Biochemist: The target is L-rhamnose mutarotase from Pseudoalteromonas rubra, and a small helical protein is being designed to bind it.

Target sequence: MKSYGFSINFKDDASREHYEALHRDVWPEVKDAFEKMGIKSMQLFHMPPLKLFMYIEADERLVIERDFKQYVNIGPKVKEWDELCGGLLQRLENNQGVTDWLPMEKIYAYDRRDHRVEF

Starting binder: SLEGGVSEENLEDFIESAYFWSVNLYESTPVEELVEYSVEDAKALGVLTDLSDEKLRRVLEQFVENVGENKPTEEEAAEQLEALYEEIAAQ

Predicted starting complex, target first:
């Protein structure tokens, strides 16, 4: 199991409201695509006023840049969803990368299901 | 075998993903690229590890082409993969 963190902003408060409304009923085609990419959990966190965090847990299949680049090509509904959601977001000023979401460095992990004794 | 040394869950996950990428992307993505996705997924999940890289690519190339051209069900595609594996592994 791998995990990933990302950060970004909403463009404005109206965009935040729209983004949250969309996520109350995520389209089935999008959820199916995430499942086939090996994503096991995706959680979104709002820190007021406009900061958004995404946390992903996935199995070993997921290759972030490869799979998120290609998932929009699965079909028109997934492409429409990605464009709609992406249009409500704004990359962070300190994001120098090629994608709008800023990857976060994982500095600690604890998994209760891992019964190893800590030293 | 297709189940050789890995969990049945990992093999099922692999087939599900390889089928999904092939059936949905065949019309828009070069076969070579789809084969690479499936090769990468097979290695990440530890399936089909008894095949040489050359045999693995041959199995997955024929799988991608069969799925993309014929659009079988996922269950039919899994049966086709097993048959391809048995044929090529024996060479």

Every structure and every binding outcome discussed here is computed by a model; none has been measured. The first candidate changes the starting binder at three places: Glu16Asp on helix 1, with Tyr37Arg and Glu40Gln on helix 2. How does it fare?

Structural biologist: It is predicted to bind far better than the starting design, so all three swaps are carried forward. The start has no reliable modelled placement, so its old contacts can't be compared. Now the binder's Asp16 forms a salt bridge with target Lys36, Arg37 forms one with Asp67 and hydrogen-bonds to Gln70, and Gln40 hydrogen-bonds to Arg66. A likely reason is that the new side chains complement charged and polar target residues, though the three can't be ranked.

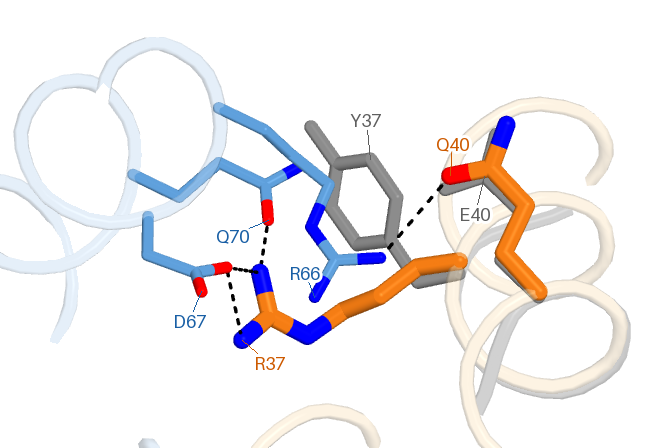
Close-up of Tyr37Arg and Glu40Gln, old side chains gray, new ones orange, and target residues Arg66, Asp67 and Gln70 blue. In every panel, a dashed line is a polar contact in that particular model; only those that persist from model to model count as bonds in the text.

Biochemist: Next come Phe20Ala on helix 1 and two loop swaps, Ser28Val and Thr49Ser. What happens?

Structural biologist: The modelled interaction gets weaker, and the best design so far stays as it was. Phe20 packs against Ala33, Lys36 and Ile74 of the target; Ala20 reaches only Lys36. Binder Asp13 also loses its salt bridge with Arg61. Position 28 grazes Asn73 either way, and position 49 has no steady contact. The lost packing may contribute, but the swaps came together and none can be blamed alone.

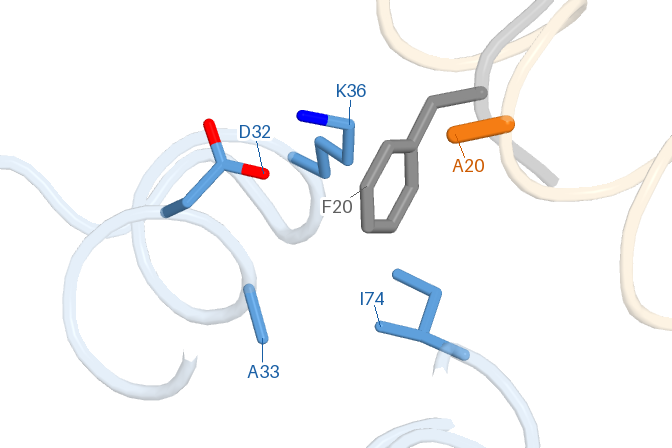
Close-up of Phe20Ala with target residues Asp32, Ala33, Lys36 and Ile74.

Biochemist: Now three neighbors on helix 1 change: Asp16Ala, Ser17Ala and Phe20Val.

Structural biologist: This set is predicted to be strongly damaging, and it is dropped. Asp16 gives up its salt bridge with Lys36, and Ser17 loses hydrogen bonds to Arg61 and to the backbone of Lys36. Val20 keeps Lys36 and Ile74 but not Ala33. The probable cause is lost charge and polarity beside basic target residues, with the share of each swap unknown.

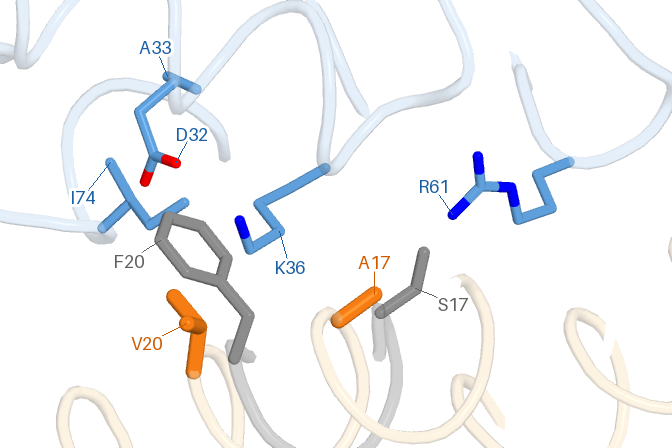
Close-up of Phe20Val and Ser17Ala with target residues Asp32, Ala33, Lys36, Arg61 and Ile74.

Biochemist: What about Leu25Phe on helix 1 with Asp41Glu and Leu45Ile on helix 2? All three look conservative.

Structural biologist: The candidate is predicted to bind far worse, so the best design so far is unchanged. There, Leu25 packs on Asn73 and Ile74, Asp41 pairs with Arg66 and lies against Arg61, and Leu45 also covers Arg61. With the swaps, the model finds no dependable placement. Changes of shape and size at packed positions may be the trouble, but nothing shows which one matters.

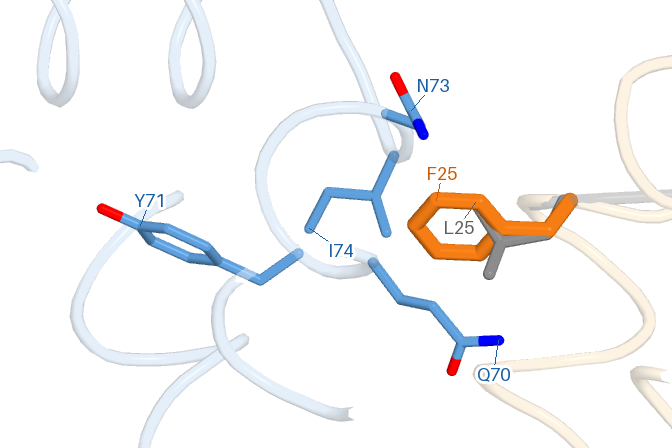
Close-up of Leu25Phe, laid onto the earlier design's pose, with target residues Gln70, Tyr71, Asn73 and Ile74.

Biochemist: Phe20Ala returns, this time with Asn24Ala one helical turn further along helix 1.

Structural biologist: This pair is predicted to be advantageous, and both swaps join the best design so far. Ala20 again keeps only Lys36, and the Asp13 salt bridge with Arg61 is again lost. Asn24 touches Ile74, while Ala24 packs on both Asn73 and Ile74. A small nonpolar side chain probably suits that spot better than a polar amide, although Asn24Ala was not tried alone.

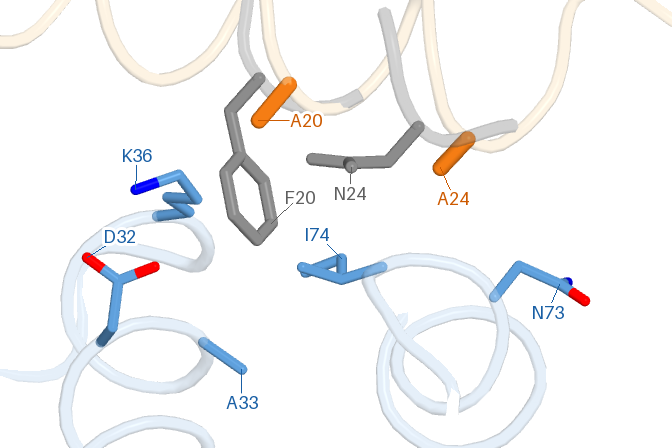
Close-up of Phe20Ala and Asn24Ala with target residues Asp32, Ala33, Lys36, Asn73 and Ile74.

Biochemist: On that new background, consider Asp16Asn and Ala24Gly on helix 1, plus Leu45Phe on helix 2.

Structural biologist: The modelled interface deteriorates badly, and the swaps are discarded. Before them, Asp16 pairs with Lys36, Ala24 packs on Asn73 and Ile74, and Leu45 covers Arg61. Afterwards no placement is trustworthy. Asn16 is uncharged and can't keep a salt bridge, which may explain part of the loss.

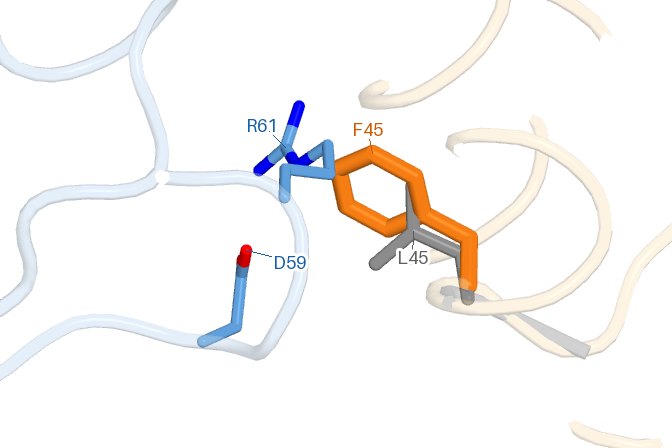
Close-up of Leu45Phe, laid onto the earlier design's pose, with target residues Asp59 and Arg61.

Biochemist: Here is a subtler candidate, Asp13Asn with Leu25Met, both on helix 1.

Structural biologist: It is predicted to bind much more weakly, so neither swap is kept. Asp13 makes a salt bridge with Lys40, and its backbone hydrogen-bonds to Arg61. Asn13 keeps the backbone bond but loses the salt bridge. Met25 still packs on Asn73 but no longer on Gln70. Losing the negative charge near Lys40 is a reasonable suspect, though Met25 could share the blame.

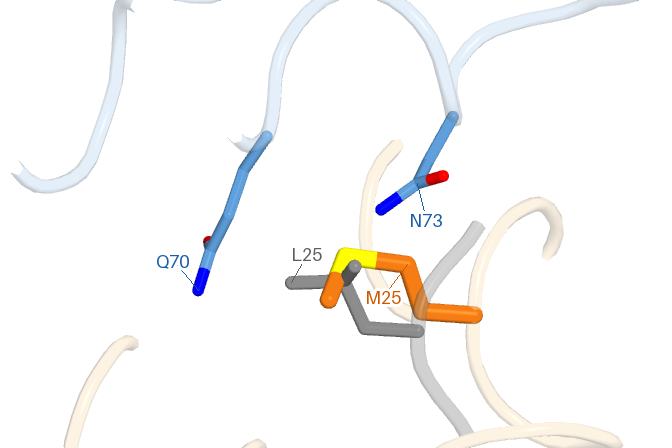
Close-up of Leu25Met with target residues Gln70 and Asn73.

Biochemist: How do Glu33Arg and Arg37Lys, both on helix 2, behave?

Structural biologist: The pair is predicted to be severely damaging, and the best design so far stands. Lys37 keeps the salt bridge with Asp67 and the packing on Arg66, but loses the hydrogen bond to Gln70. Position 33 has no steady contact before or after. So positive charge at 37 may not be enough without arginine's extra hydrogen-bonding capacity, but Glu33Arg also reverses a charge and can't be excluded.

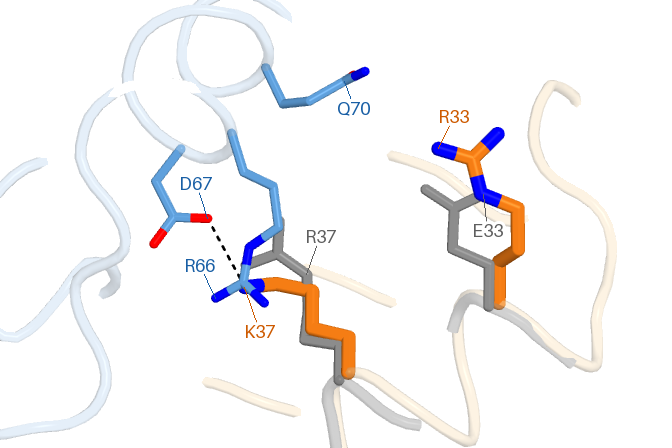
Close-up of Arg37Lys and Glu33Arg with target residues Arg66, Asp67 and Gln70.

Biochemist: Then Trp21Thr on helix 1 and Arg37Asn on helix 2.

Structural biologist: The modelled interaction gets far weaker, and both swaps are left out. Trp21 packs on Met37, Gln70, Tyr71 and Ile74, and its side chain hydrogen-bonds to the backbone of Lys36. Arg37 holds Asp67 and Gln70. With both replaced, the pose can't be trusted. Threonine is much too small to replace tryptophan's broad surface, which is one likely reason.

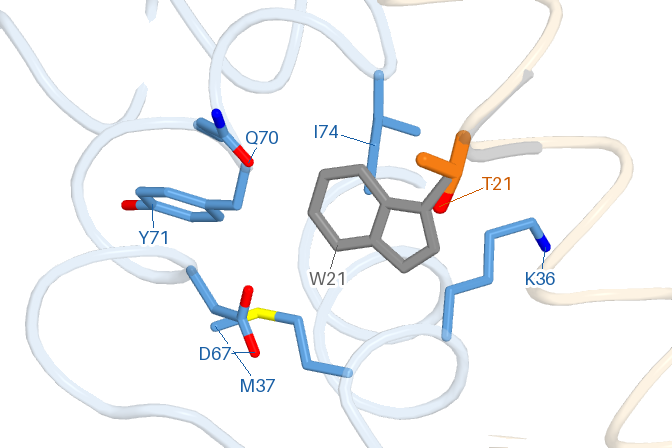
Close-up of Trp21Thr, laid onto the earlier design's pose, with target residues Lys36, Met37, Asp67, Gln70, Tyr71 and Ile74.

Biochemist: The next candidate has Ala20Leu on helix 1, with Arg37Glu and Ala44Gly on helix 2.

Structural biologist: It is predicted to bind far worse, and nothing is carried forward. Ala20 packs on Lys36 and Ala44 on Glu60 and Arg61, while Arg37 pairs with Asp67. No confident arrangement survives the swaps. Glu37 would put negative charge where the binder had faced Asp67 with positive charge, a plausible source of repulsion.

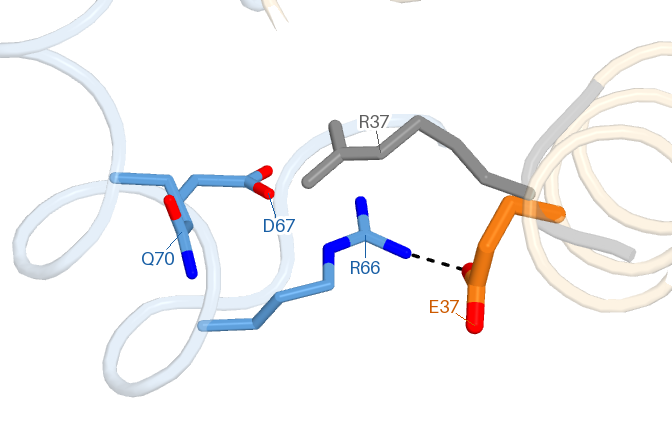
Close-up of Arg37Glu with target residues Arg66, Asp67 and Gln70.

Biochemist: Suppose two adjacent helix 1 residues grow larger: Ala24Leu and Leu25Tyr.

Structural biologist: That is predicted to be highly damaging, so the smaller pair remains. Ala24 sits against Asn73 and Ile74, and Leu25 against Gln70 and Asn73. The enlarged versions yield no reliable pose. Added bulk at a close-packed surface is the simplest explanation, but the two swaps aren't separated.

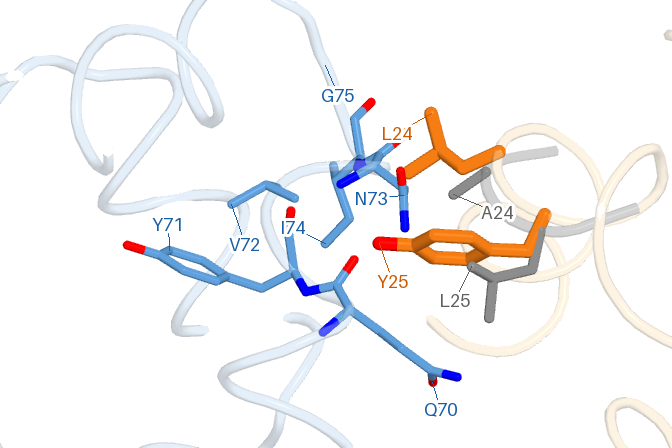
Close-up of Leu25Tyr and Ala24Leu, laid onto the earlier design's pose, with target residues Gln70, Tyr71, Val72, Asn73, Ile74 and Gly75.

Biochemist: What do Asp13Trp on helix 1 and Arg37Gln and Leu45Tyr on helix 2 do together?

Structural biologist: The modelled interface deteriorates sharply; the best design so far is retained. Asp13 had paired with Lys40, Arg37 with Asp67, and Leu45 had packed on Arg61. The model can't place the changed binder with confidence. Trp13 and Gln37 both lack the charge needed for those salt bridges, which probably hurts.

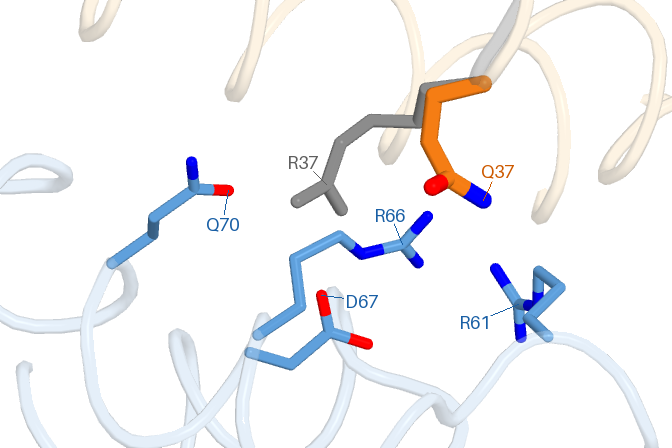
Close-up of Arg37Gln, laid onto the earlier design's pose, with target residues Arg61, Arg66, Asp67 and Gln70.

Biochemist: And Ala24Thr on helix 1 with Arg37Glu and Asp41Trp on helix 2?

Structural biologist: Much weaker binding is predicted, so these swaps go no further. Ala24 packs on Asn73 and Ile74, Arg37 engages Asp67 and Gln70, and Asp41 lies on Arg61. No dependable pose follows. The reversed charge at 37 is again a likely contributor, but Thr24 and Trp41 are confounded with it.

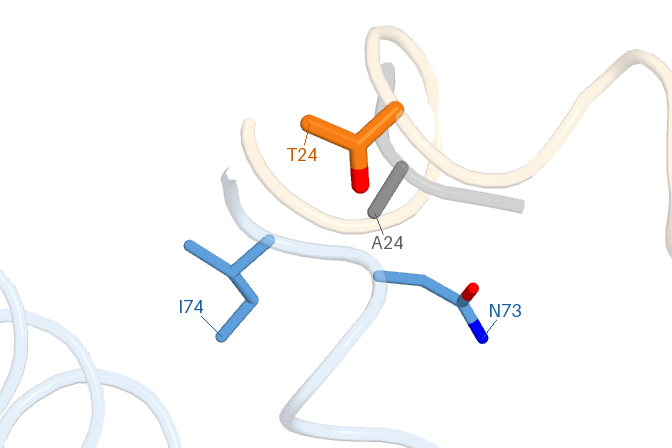
Close-up of Ala24Thr, laid onto the earlier design's pose, with target residues Asn73 and Ile74.

Biochemist: Consider Asp16Val on helix 1 with Leu45Asp on helix 2, which moves an acid from one helix to the other.

Structural biologist: The candidate is predicted to be very damaging and is set aside. Asp16 pairs with Lys36, and Leu45 packs on Arg61. After the swaps, the modelled placement is unreliable. Valine can't form the salt bridge with Lys36. Asp45 might have been expected to attract Arg61, yet the pair brings no predicted benefit.

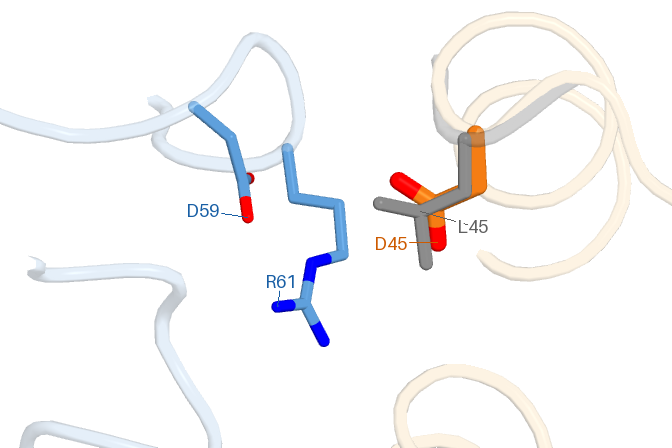
Close-up of Leu45Asp, laid onto the earlier design's pose, with target residues Asp59 and Arg61.

Biochemist: Trp21Ile and Ala24Ser on helix 1 are now joined by Arg37Tyr on helix 2.

Structural biologist: They are predicted to bind far worse, and the best design so far holds. Trp21 spans Met37, Gln70, Tyr71 and Ile74, Ala24 touches Asn73 and Ile74, and Arg37 pairs with Asp67. No confident pose replaces this. Isoleucine is greasy but smaller than tryptophan and has no side-chain hydrogen bond to offer the backbone of Lys36, which may matter.

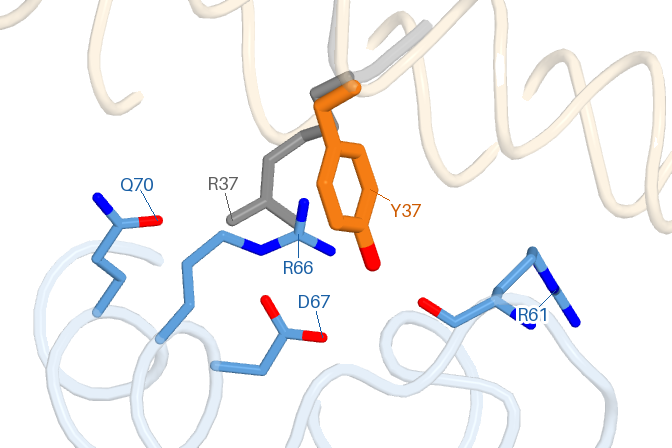
Close-up of Arg37Tyr, laid onto the earlier design's pose, with target residues Arg61, Arg66, Asp67 and Gln70.

Biochemist: Try Ala20Phe and Ala24Asp on helix 1, again with Arg37Tyr.

Structural biologist: The modelled interaction becomes far weaker, and all three swaps are rejected. The contacts of Ala20 with Lys36, Ala24 with Asn73 and Ile74, and Arg37 with Asp67 and Gln70 give way to an untrustworthy placement. A charged Asp24 is a poor match for nonpolar Ile74, one possible reason among several.

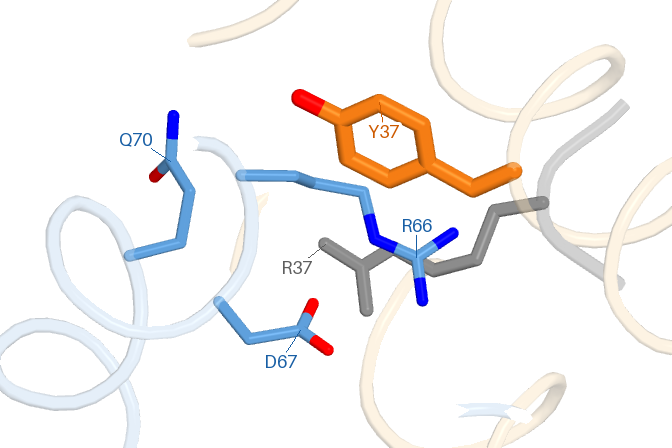
Close-up of Arg37Tyr with target residues Arg66, Asp67 and Gln70.

Biochemist: Keep Ala20Phe and Arg37Tyr, but make the third swap Ala24Asn.

Structural biologist: This too is predicted to be strongly damaging, so it isn't adopted, but here there is a pose to read. Phe20 regains Ala33 and Ile74, and Asp13 regains Arg61. Tyr37 keeps Arg66 and Gln70 but loses the salt bridge with Asp67. Because Phe20 and Asn24 restore earlier residues, this candidate differs from the earlier best, the one before Phe20Ala and Asn24Ala, only at position 37. That points to the missing arginine charge as a likely main cause.

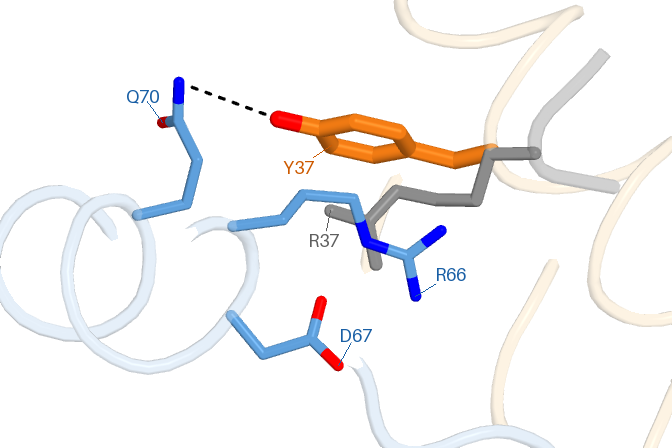
Close-up of Arg37Tyr with target residues Arg66, Asp67 and Gln70.

Biochemist: How about Asp16Phe and Ala20Leu on helix 1, with Leu45Lys on helix 2?

Structural biologist: It is predicted to bind far more weakly, and the best design so far is untouched. Asp16 had paired with Lys36, Ala20 had packed on it, and Leu45 had covered Arg61. The new version has no reliable pose. Losing the acid opposite Lys36 probably contributes.

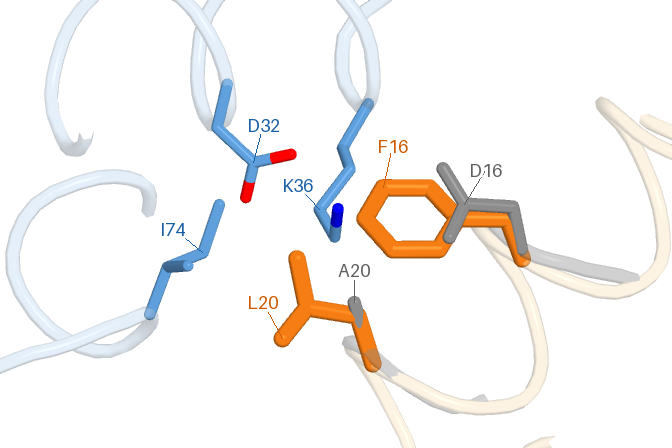
Close-up of Ala20Leu and Asp16Phe, laid onto the earlier design's pose, with target residues Asp32, Lys36 and Ile74.

Biochemist: The last candidate changes loops only: Ser28Val, Thr29Val and Leu48Met.

Structural biologist: The modelled interface improves, and all three swaps are kept. None of the old residues has a steady target contact. Val28 now lightly touches Asn73 and Val29 lightly touches Gln70, while Met48 still makes no steady contact. Elsewhere, binder Glu33 gains a hydrogen bond to Gln70. The two valines may add a little nonpolar contact, but these small changes don't fully explain the gain.

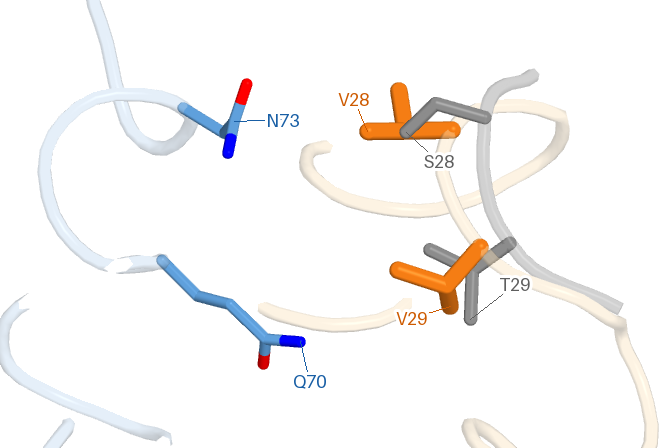
Close-up of Ser28Val and Thr29Val with target residues Gln70 and Asn73.

Biochemist: So which design finishes best?

Structural biologist: This one, predicted to bind far better than the start, with a confident modelled interface.

Final design: SLEGGVSEENLEDFIDSAYAWSVALYEVVPVEELVERSVQDAKALGVMTDLSDEKLRRVLEQFVENVGENKPTEEEAAEQLEALYEEIAAQ

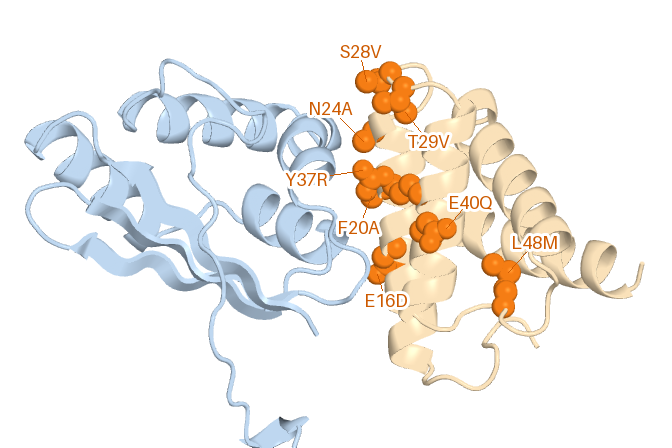
The whole final complex, target pale blue and binder pale orange, with side chains that differ from the start shown as orange spheres.

Biochemist: What does this target want from a binder?

Structural biologist: The predictions favor two helices with different jobs. On helix 1, Trp21 is the broad aromatic anchor, over Met37, Gln70, Tyr71 and Ile74; both smaller replacements came in failing sets. Beside it, Ala24 and Leu25 fit against Gln70, Asn73 and Ile74. Position 24 favors a small nonpolar side chain, and no replacement for Leu25 helped. Position 20 is less clear: alanine was in both a losing and a winning set.

Biochemist: And the charges?

Structural biologist: Keep acids at 13 and 16, near Lys40 and Lys36. Every candidate that neutralized either one fell far behind, though always alongside other swaps, and Asp16 has no listed contact in the final model. On helix 2, Arg37 is the best-supported choice, facing Asp67 and Gln70; lysine, asparagine, glutamine, glutamate and tyrosine all appeared in much weaker candidates. Asp41, Ala44 and Leu45 cover Arg61, and no replacement there helped. In the loop, valines at 28 and 29 are favored as a set with Met48. What to avoid is losing charge at 13, 16 or 37, shrinking Trp21, or adding bulk or polarity at 24. Most of these swaps were tested in groups, so they are leanings from a model, not rules.